# Editing a nanobody against a LuxR family regulator

The target is a LuxR family transcriptional regulator from Nocardiaceae.

Target sequence: MTTTTRRRPDQDGSATVRTDGHTDSTTYQRPSLTVREIEVLISWFRCDSKPAVAASMFLSLGTVNTHLTRIRQKYAAVGRPAPTKASLVARALQDGLIDIDEL

Starting nanobody, numbered sequentially along the chain: QVQLQESGGGLVQAGGSLRLSCTASGRTFSTKKMGWFRQAPGKDREFVAAIIWDVGSTDNAGSVKGRFTISRDNAKNTVYLQMNSLKPEDTAVYYCAANNDIPGNSVDQYTYWGQGTQVTVSS

In silico complex, binder last:
């Protein structure tokens, strides 16, 4: 039942330790992704390969790659680059597009 | 559960505008995406537009692109469909729907539905 969260409080020597999101540092500038881009992104997280995304969404592989490139460009434009699949997952989590329990 | 109530339907002349509203109540689940669908007489229910709550991203069916705009007011738990440049072909019952997941705009993927509101566009 219990789930491990990465939010485990830090016992680290930070001068200002705060819980529960009272700091301003948790506000992220969000890219302007279309619904279609977000659908491709989430399907990418759920599939083993880009050809599998293409097949499930009735898209060409080139179209899948074009969407992913645009997504990365949009994240970079707001100062939050995501050059790898792992960093895209992190951005999606930060933005509330997916929940950690869905992974 | 989530209950959805549409309003704003009616009769309008071609070229006119109309704004539909859909208010959500009883929210016991995380709803990720809201959508509008429509059903003309003798036809299947079809996707019109969708909006993702947390980020506000929108998508429209090609047949209404540039004419219809979906938007939201999170404080009122309400989504809107602004319909401009209406055509007789837009005549249908319009349904509000809620989806617990983001991918997919088929009817089977939406969990909660309103009862619909009639939009009639006369020439």
């Amino acid at each position: 039942m219990t789930t491990t969260t990465r939010r485990r409080p830090d016992q680290d020597g930070s001068a200002t330790v705060r819980t529960d999101g009272h700091t301003d540092s948790t506000t992220y500038q969000r890219p302007s992704l279309t619904v279609r881009e977000i659908e491709v992104l989430i399907s990418w997280f759920r599939c083993d390969s880009k050809p599998a995304v293409a097949a499930s969404m009735f898209l060409s592989l080139g179209t899948v790659n074009t969407h992913l490139t645009r997504i990365r460009q949009k994240y970079a434009a707001v100062g939050r680059p995501a050059p790898t699949k792992a960093s895209l997952v992190a951005r999606a989590l930060q933005d509330g597009l997916i929940d950690i329990d869905e992974l | 559960q989530v209950q959805l109530q549409e309003s704003g339907g009616g009769l309008v002349q071609a070229g006119g505008s109309l704004r539909l509203s859909c208010t959500a109540s009883g929210r016991t689940f995380s709803t990720k995406k809201m959508g509008w669908f429509r059903q003309a007489p003798g036809k299947d229910r079809e996707f019109v537009a969708a909006i993702i709550w947390d980020v506000g991203s929108t998508d429209n069916a090609g047949s209404v692109k540039g004419r219809f705009t979906i938007s939201r007011d999170n404080a009122k738990n309400t989504v809107y469909l602004q319909m401009n440049s209406l055509k007789p072909e837009d005549t249908a019952v319009y349904y509000c729907a809620a989806n617990n997941d983001i991918p997919g705009n088929s009817v089977d993927q939406y969990t909660y539905w309103g009862q619909g509101t009639q939009v009639t566009v006369s020439s």

Every structure and outcome here is computed by a model rather than measured in an assay.

## Design 1

Problem: Is any binding penalty predicted from V55R?

Solution: Yes, a large one, so the starting design remains the incumbent, the best so far. Val55 in the binder's CDR2 rests against target Arg30 and Leu97. With arginine there, the model cannot place the binder reliably. A long, positive side chain probably fits poorly between a leucine and another arginine.

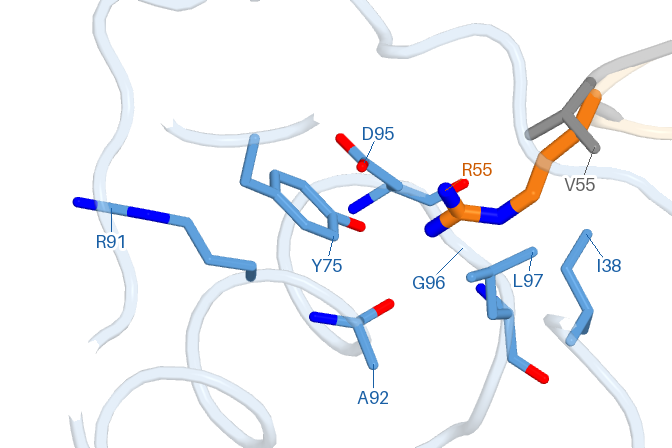
V55R on the incumbent's pose, with the old side chain gray, the new one orange and target residues, including Ile38, Arg91, Asp95 and Leu97, blue. Throughout, dashed lines are the polar contacts of just the one model drawn; the description keeps to bonds found in a majority of the models.

## Design 2

Problem: Where does I52K/G104R stand relative to the incumbent in predicted binding?

Solution: Far behind. Binder Ile52 lies against target Val35 and Ile38, while the backbone of Gly104 in CDR3 hydrogen-bonds to target Glu39. The variant has no trustworthy binding arrangement. Burying a charge on the hydrophobic patch could be responsible, as could crowding the close approach of CDR3, and the pair does not separate the two.

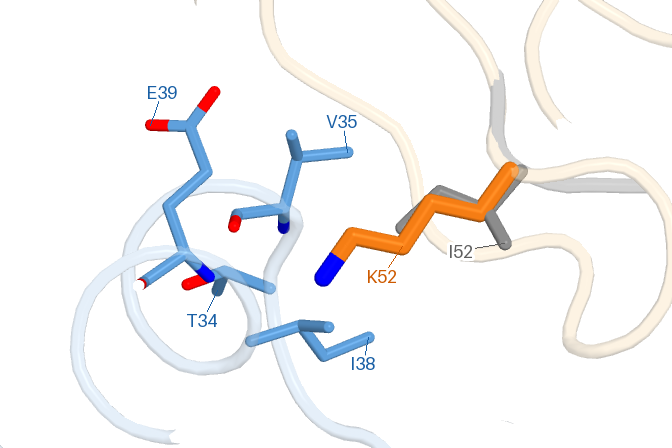
I52K laid onto the incumbent's pose, beside target Thr34, Val35, Ile38 and Glu39.

## Design 3

Problem: What is the predicted binding consequence of N99K?

Solution: Enhanced binding, and the edit is carried forward. Binder position 99 in CDR3 makes no consistent target contact as either residue, so the effect appears indirect. The binder shifts, and its Lys32 trades a salt bridge with target Glu102 for a hydrogen bond to the backbone of target Gly96 and packing against Ile98. Binder Asp101 also comes near the like-charged target Glu102. These mixed changes do not clearly explain the gain.

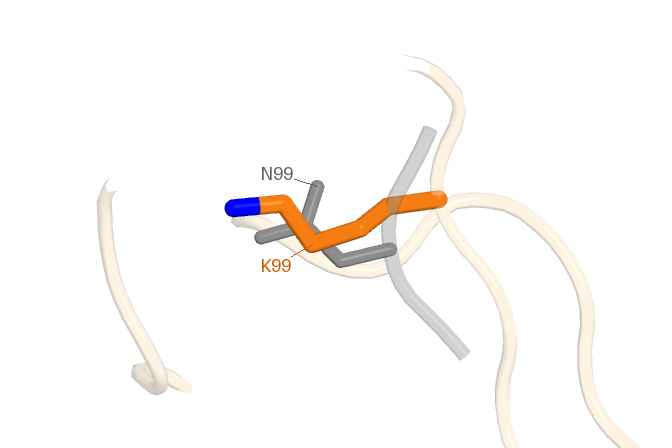
N99K in the binder, with no target residue near enough to draw.

## Design 4

Problem: Does F29S/D54R carry a computed binding penalty?

Solution: None, and no real bonus either, so the incumbent stays. Binder position 29 has no lasting target contact before or after. Binder Asp54 makes a backbone hydrogen bond to target Arg30 and leans on Gly96, whereas Arg54 only brushes them. As the pose moves, binder Lys32 loses its hydrogen bond, but it and Lys33 gain salt bridges to target Glu102 and Glu39, respectively. The gains and losses may cancel.

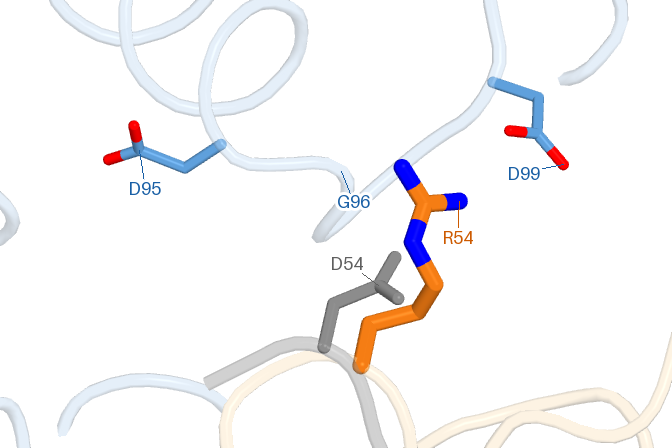
D54R with target Asp95, Gly96 and Asp99.

## Design 5

Problem: How does D54P compare with the incumbent in modelled binding?

Solution: It falls behind. Binder Pro54 still sits against target Arg30 and Gly96, but the pose changes and the backbone hydrogen bond to Arg30 disappears. Proline restricts backbone geometry, which may keep CDR2 from taking the shape that this bond needs.

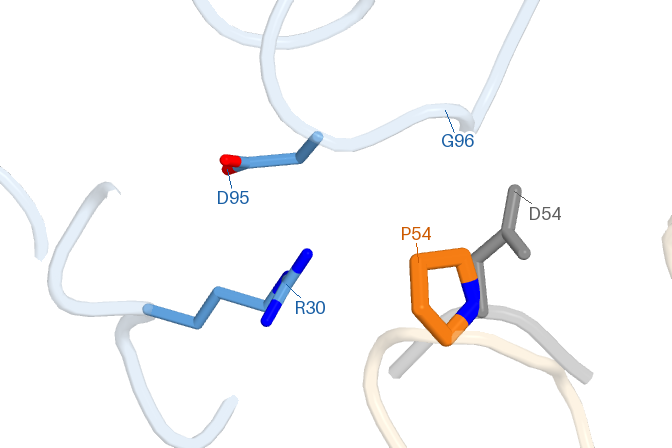
D54P with target Arg30, Asp95 and Gly96.

## Design 6

Problem: In brief, what is I52Y expected to do to binding?

Solution: Reduce it sharply. Binder Ile52 fits against target Val35 and Ile38, and with tyrosine no credible complex emerges. The likely reason is size: a rigid ring tipped with a hydroxyl needs more room than this aliphatic contact seems to offer.

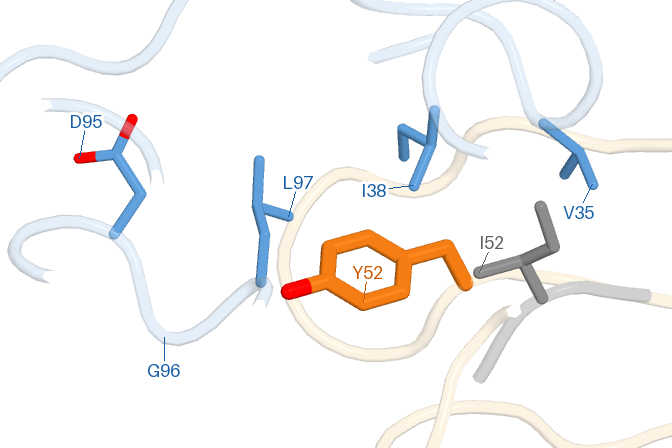
I52Y among target Val35, Ile38, Asp95, Gly96 and Leu97.

## Design 7

Problem: Is there a predicted cost to binding from D59M?

Solution: Yes, a heavy one. Binder Asp59 in CDR2 touches target Val35, and the methionine variant cannot be positioned with confidence. A hydrophobic residue might seem the better neighbor for valine, so this contact does not explain the loss. The acid may matter for the binder's own loop arrangement.

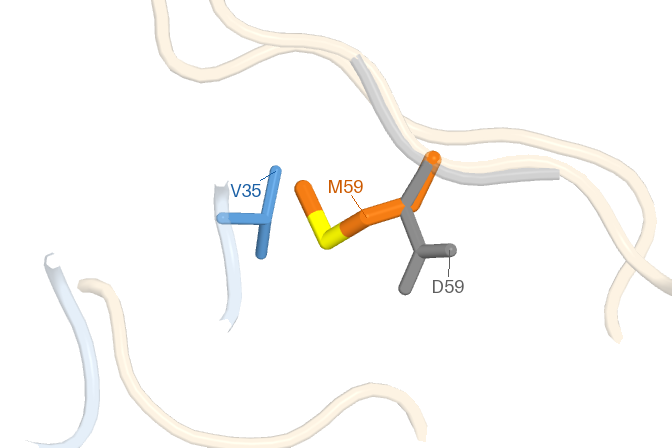
D59M laid onto the incumbent's pose, next to target Val35.

## Design 8

Problem: Where does modelled binding place I52L/T58S against the incumbent?

Solution: Behind it. Binder Leu52 keeps the contacts with target Val35 and Ile38, and position 58 grazes Val35 as before. The binder moves, gaining a salt bridge from Lys33 to target Glu39 while its Lys32 and Asp54 lose contacts with target Gly96. Altered side-chain branching may reseat CDR2, though neither edit can be blamed alone.

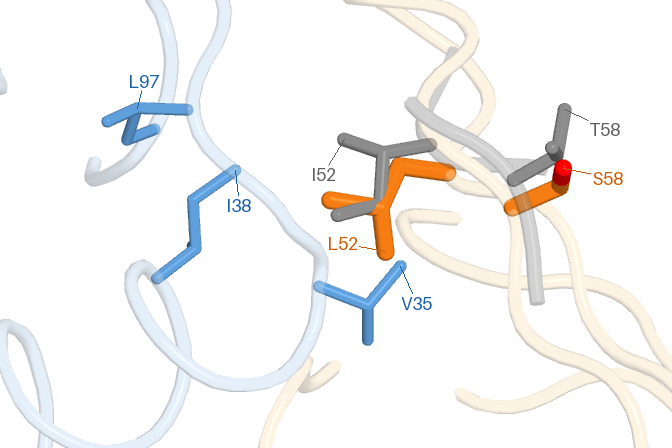
I52L/T58S with target Val35, Ile38 and Leu97.

## Design 9

Problem: How can the computed effect of S57V/N105G on binding be summarized?

Solution: Binding is predicted to improve, and both edits join N99K in the incumbent. Binder Ser57 hydrogen-bonds to the backbone of target Leu33, while Val57 instead nestles against target Thr34, Val35 and Ile38. Binder Gly105 adds only a faint touch on target Glu39.

In the shifted pose, binder Lys32 and Lys33 gain salt bridges to target Glu102 and Glu39. Lys32 lets go of target Gly96 and Ile98, and binder Asp54 loses its hydrogen bond to target Arg30. Wider hydrophobic coverage plausibly helps, but so might a more flexible CDR3.

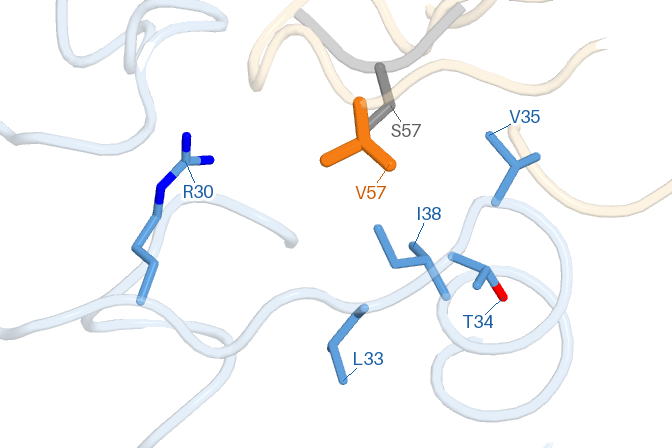
S57V with target Arg30, Leu33, Thr34, Val35 and Ile38.

## Design 10

Problem: Is any binding penalty expected from F29Y/D59E?

Solution: Neither a penalty nor a bonus, and the edits are not kept. Binder Phe29 only skims target Met1, and Tyr29 has no stable partner. Binder Glu59 preserves the contact with target Val35 despite some movement of the pose. Set beside D59M, this suggests that negative charge matters more than exact length here.

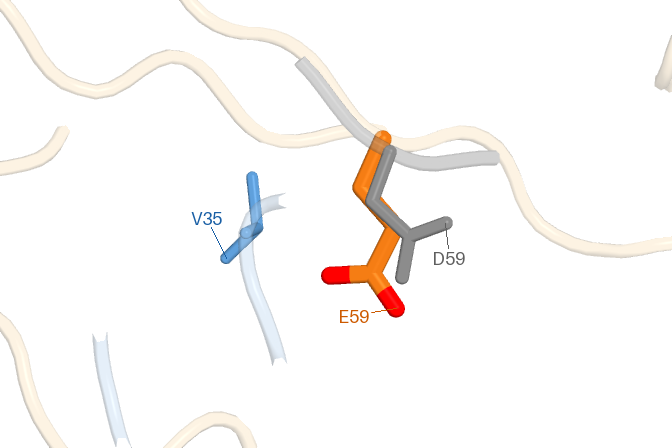
D59E beside target Val35.

## Design 11

Problem: Where does V55P/G105E rank against the incumbent in predicted binding?

Solution: Below it. Binder Pro55 retains the packing with target Leu97 but lacks the backbone hydrogen bond that Val55 makes to target Arg30 in the incumbent. Binder Glu105 brings a negative charge close to target Glu39. Either change could hurt, and new packing between binder Pro103 and that glutamate evidently does not compensate.

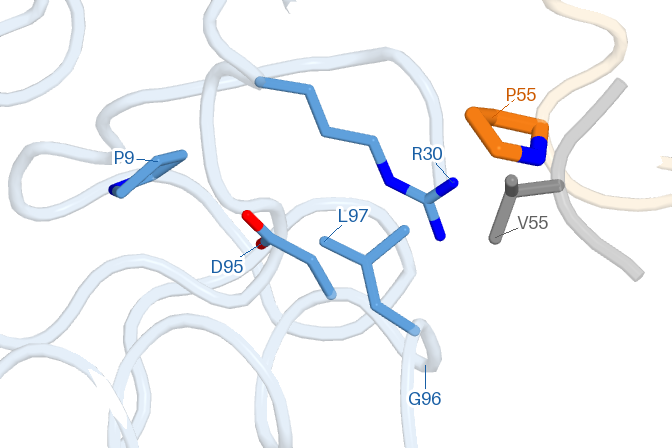
V55P with target Pro9, Arg30, Asp95, Gly96 and Leu97.

## Design 12

Problem: What does T58K mean for modelled binding?

Solution: Reduced binding. Both threonine and lysine at binder position 58 make only glancing contact with target Val35. The pose shifts, however, and binder Gly104 loses its backbone hydrogen bond to target Glu39. An edit at the rim of the CDR2 contact thus appears to disturb CDR3.

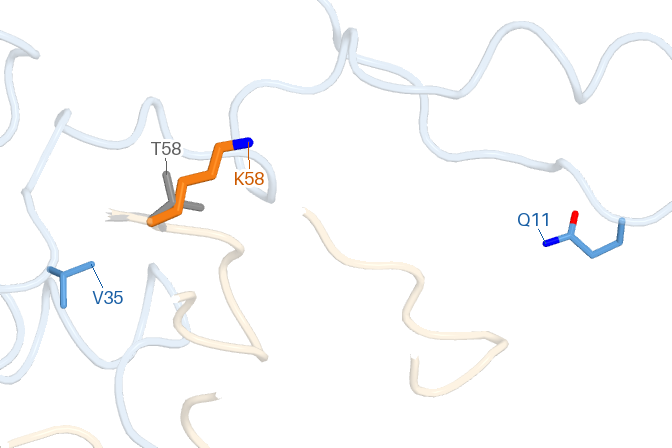
T58K with target Gln11 and Val35.

## Design 13

Problem: Does the model predict a binding penalty from K33N?

Solution: Yes, a severe one. Binder Lys33 in CDR1 forms a salt bridge with target Glu39, and with asparagine the binder's placement becomes uncertain. Asparagine is shorter and neutral, so the result suggests that a positive charge reaching this glutamate anchors the complex.

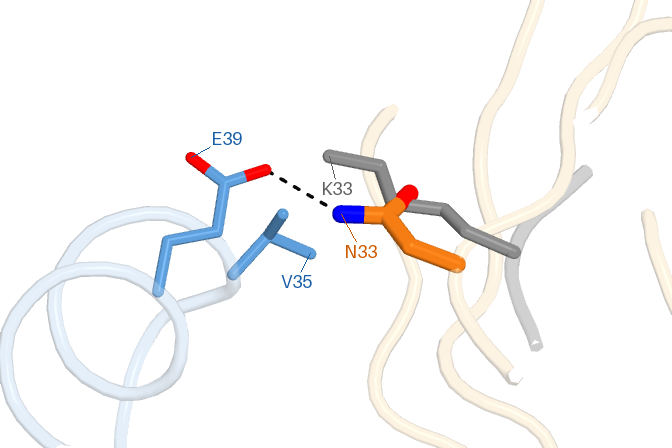
K33N with target Val35 and Glu39.

## Design 14

Problem: How does I102N/P103D stand beside the incumbent in computed binding?

Solution: It trails by a wide margin. Binder Ile102 covers target Ile38 and Ile42, and binder Pro103 also lies on Ile42. The variant yields no dependable pose. Polar side chains are probably poor partners for this greasy helix face, and losing proline may also loosen CDR3. The share of each edit is unknown.

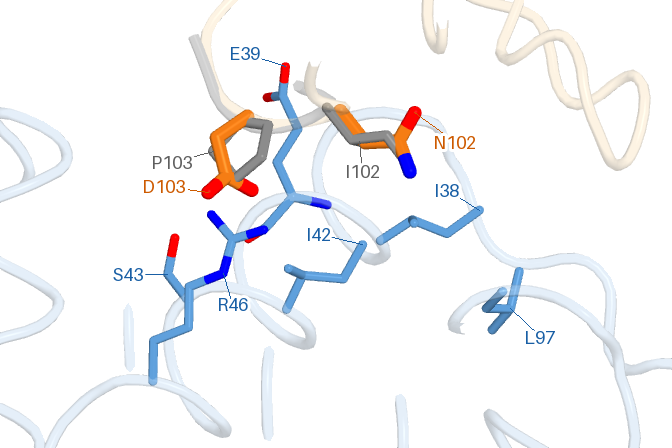
I102N/P103D laid onto the incumbent's pose, near target Ile38, Glu39, Ile42 and Arg46.

## Design 15

Problem: What is the expected binding consequence of K33R?

Solution: Stronger predicted binding, so K33R enters the incumbent. Binder Arg33 keeps the salt bridge that lysine makes with target Glu39. No new partner accounts for the gain, but arginine's longer reach and flat guanidinium group may engage the carboxylate with better geometry.

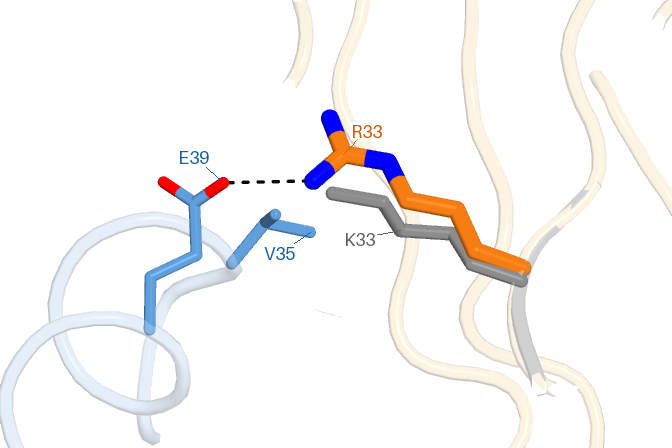
K33R with target Val35 and Glu39.

## Design 16

Problem: Does T31I cost anything in predicted binding?

Solution: No, and it adds nothing appreciable, so the incumbent is unchanged. Binder position 31 in CDR1 has no persistent target contact with either side chain. The extra hydrophobic surface presumably finds nothing to cover, even though the next two residues form salt bridges.

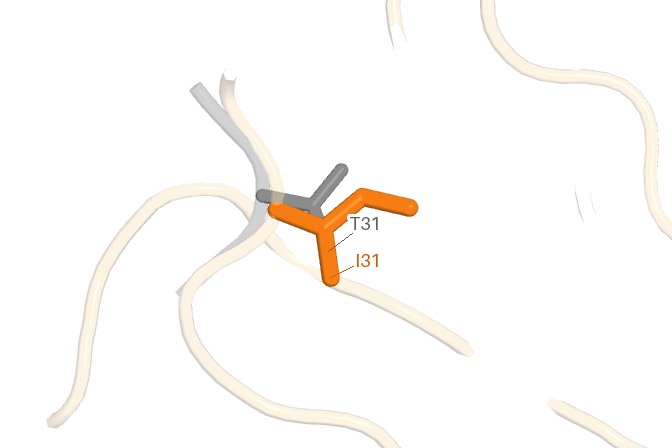
T31I in the binder, with no target residue close enough to show.

## Design 17

Problem: Where does W53V/D54R stand relative to the incumbent in modelled binding?

Solution: Ahead, and both edits are kept. In the incumbent, binder Asp54 pairs with target Arg7. Arg54 instead forms a salt bridge with target Asp99 and rests on Gly96. Binder position 53 has no regular target contact as tryptophan or valine.

D54R also appears in design 4, which lacks this bridge and comes out level. The smaller neighbor, or the edits adopted since, may let arginine reach the aspartate, so D54R cannot take sole credit.

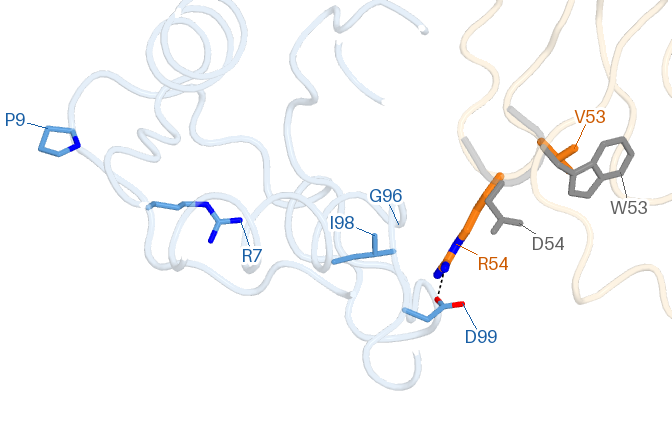
W53V/D54R with target Arg7, Pro9, Gly96, Ile98 and Asp99.

## What this target wants from a binder

The best design overall is design 17, which carries K33R/W53V/D54R/S57V/N99K/N105G. Its interface is modelled with confidence, and its predicted binding is far better than that of the starting nanobody.

Final sequence: QVQLQESGGGLVQAGGSLRLSCTASGRTFSTKRMGWFRQAPGKDREFVAAIIVRVGVTDNAGSVKGRFTISRDNAKNTVYLQMNSLKPEDTAVYYCAAKNDIPGGSVDQYTYWGQGTQVTVSS

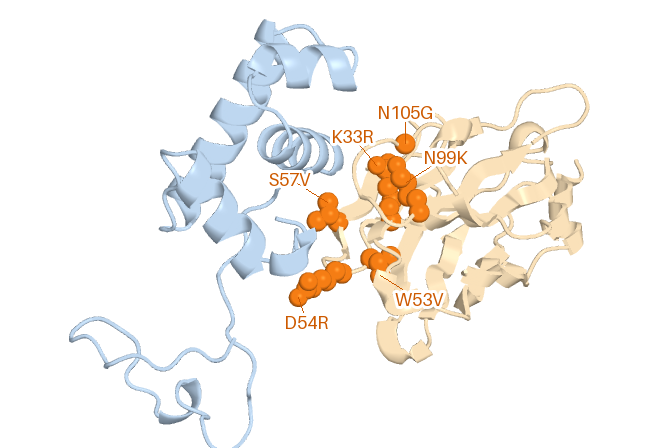
The final complex, with the target pale blue, the binder pale orange and side chains that differ from the start as orange spheres.

The predictions favor compact hydrophobic side chains over the target helix bearing Val35, Ile38 and Ile42. Binder Ile52, Val57, Ile102 and Pro103 supply them, while binder Val55 covers target Leu97.

Around that core, they favor complementary charges. The clearest case is binder position 33 opposite target Glu39, where arginine outperforms lysine and asparagine does far worse. Binder Lys32, Arg54 and Asp101 pair with target Glu102, Asp99 and Arg46, respectively, and the backbone of binder Gly104 also holds target Glu39. An acid at binder position 59 and lysine at 99 are favored for reasons the contacts leave unclear.

The predictions argue against a bulky ring at binder position 52, arginine at 55, proline at 54, lysine at 58 and methionine at 59. With less certainty, because the edits come in pairs, they also discourage lysine or leucine at 52, proline at 55, polar residues at 102 and 103, a large side chain at 104 and an acid at 105 beside target Glu39.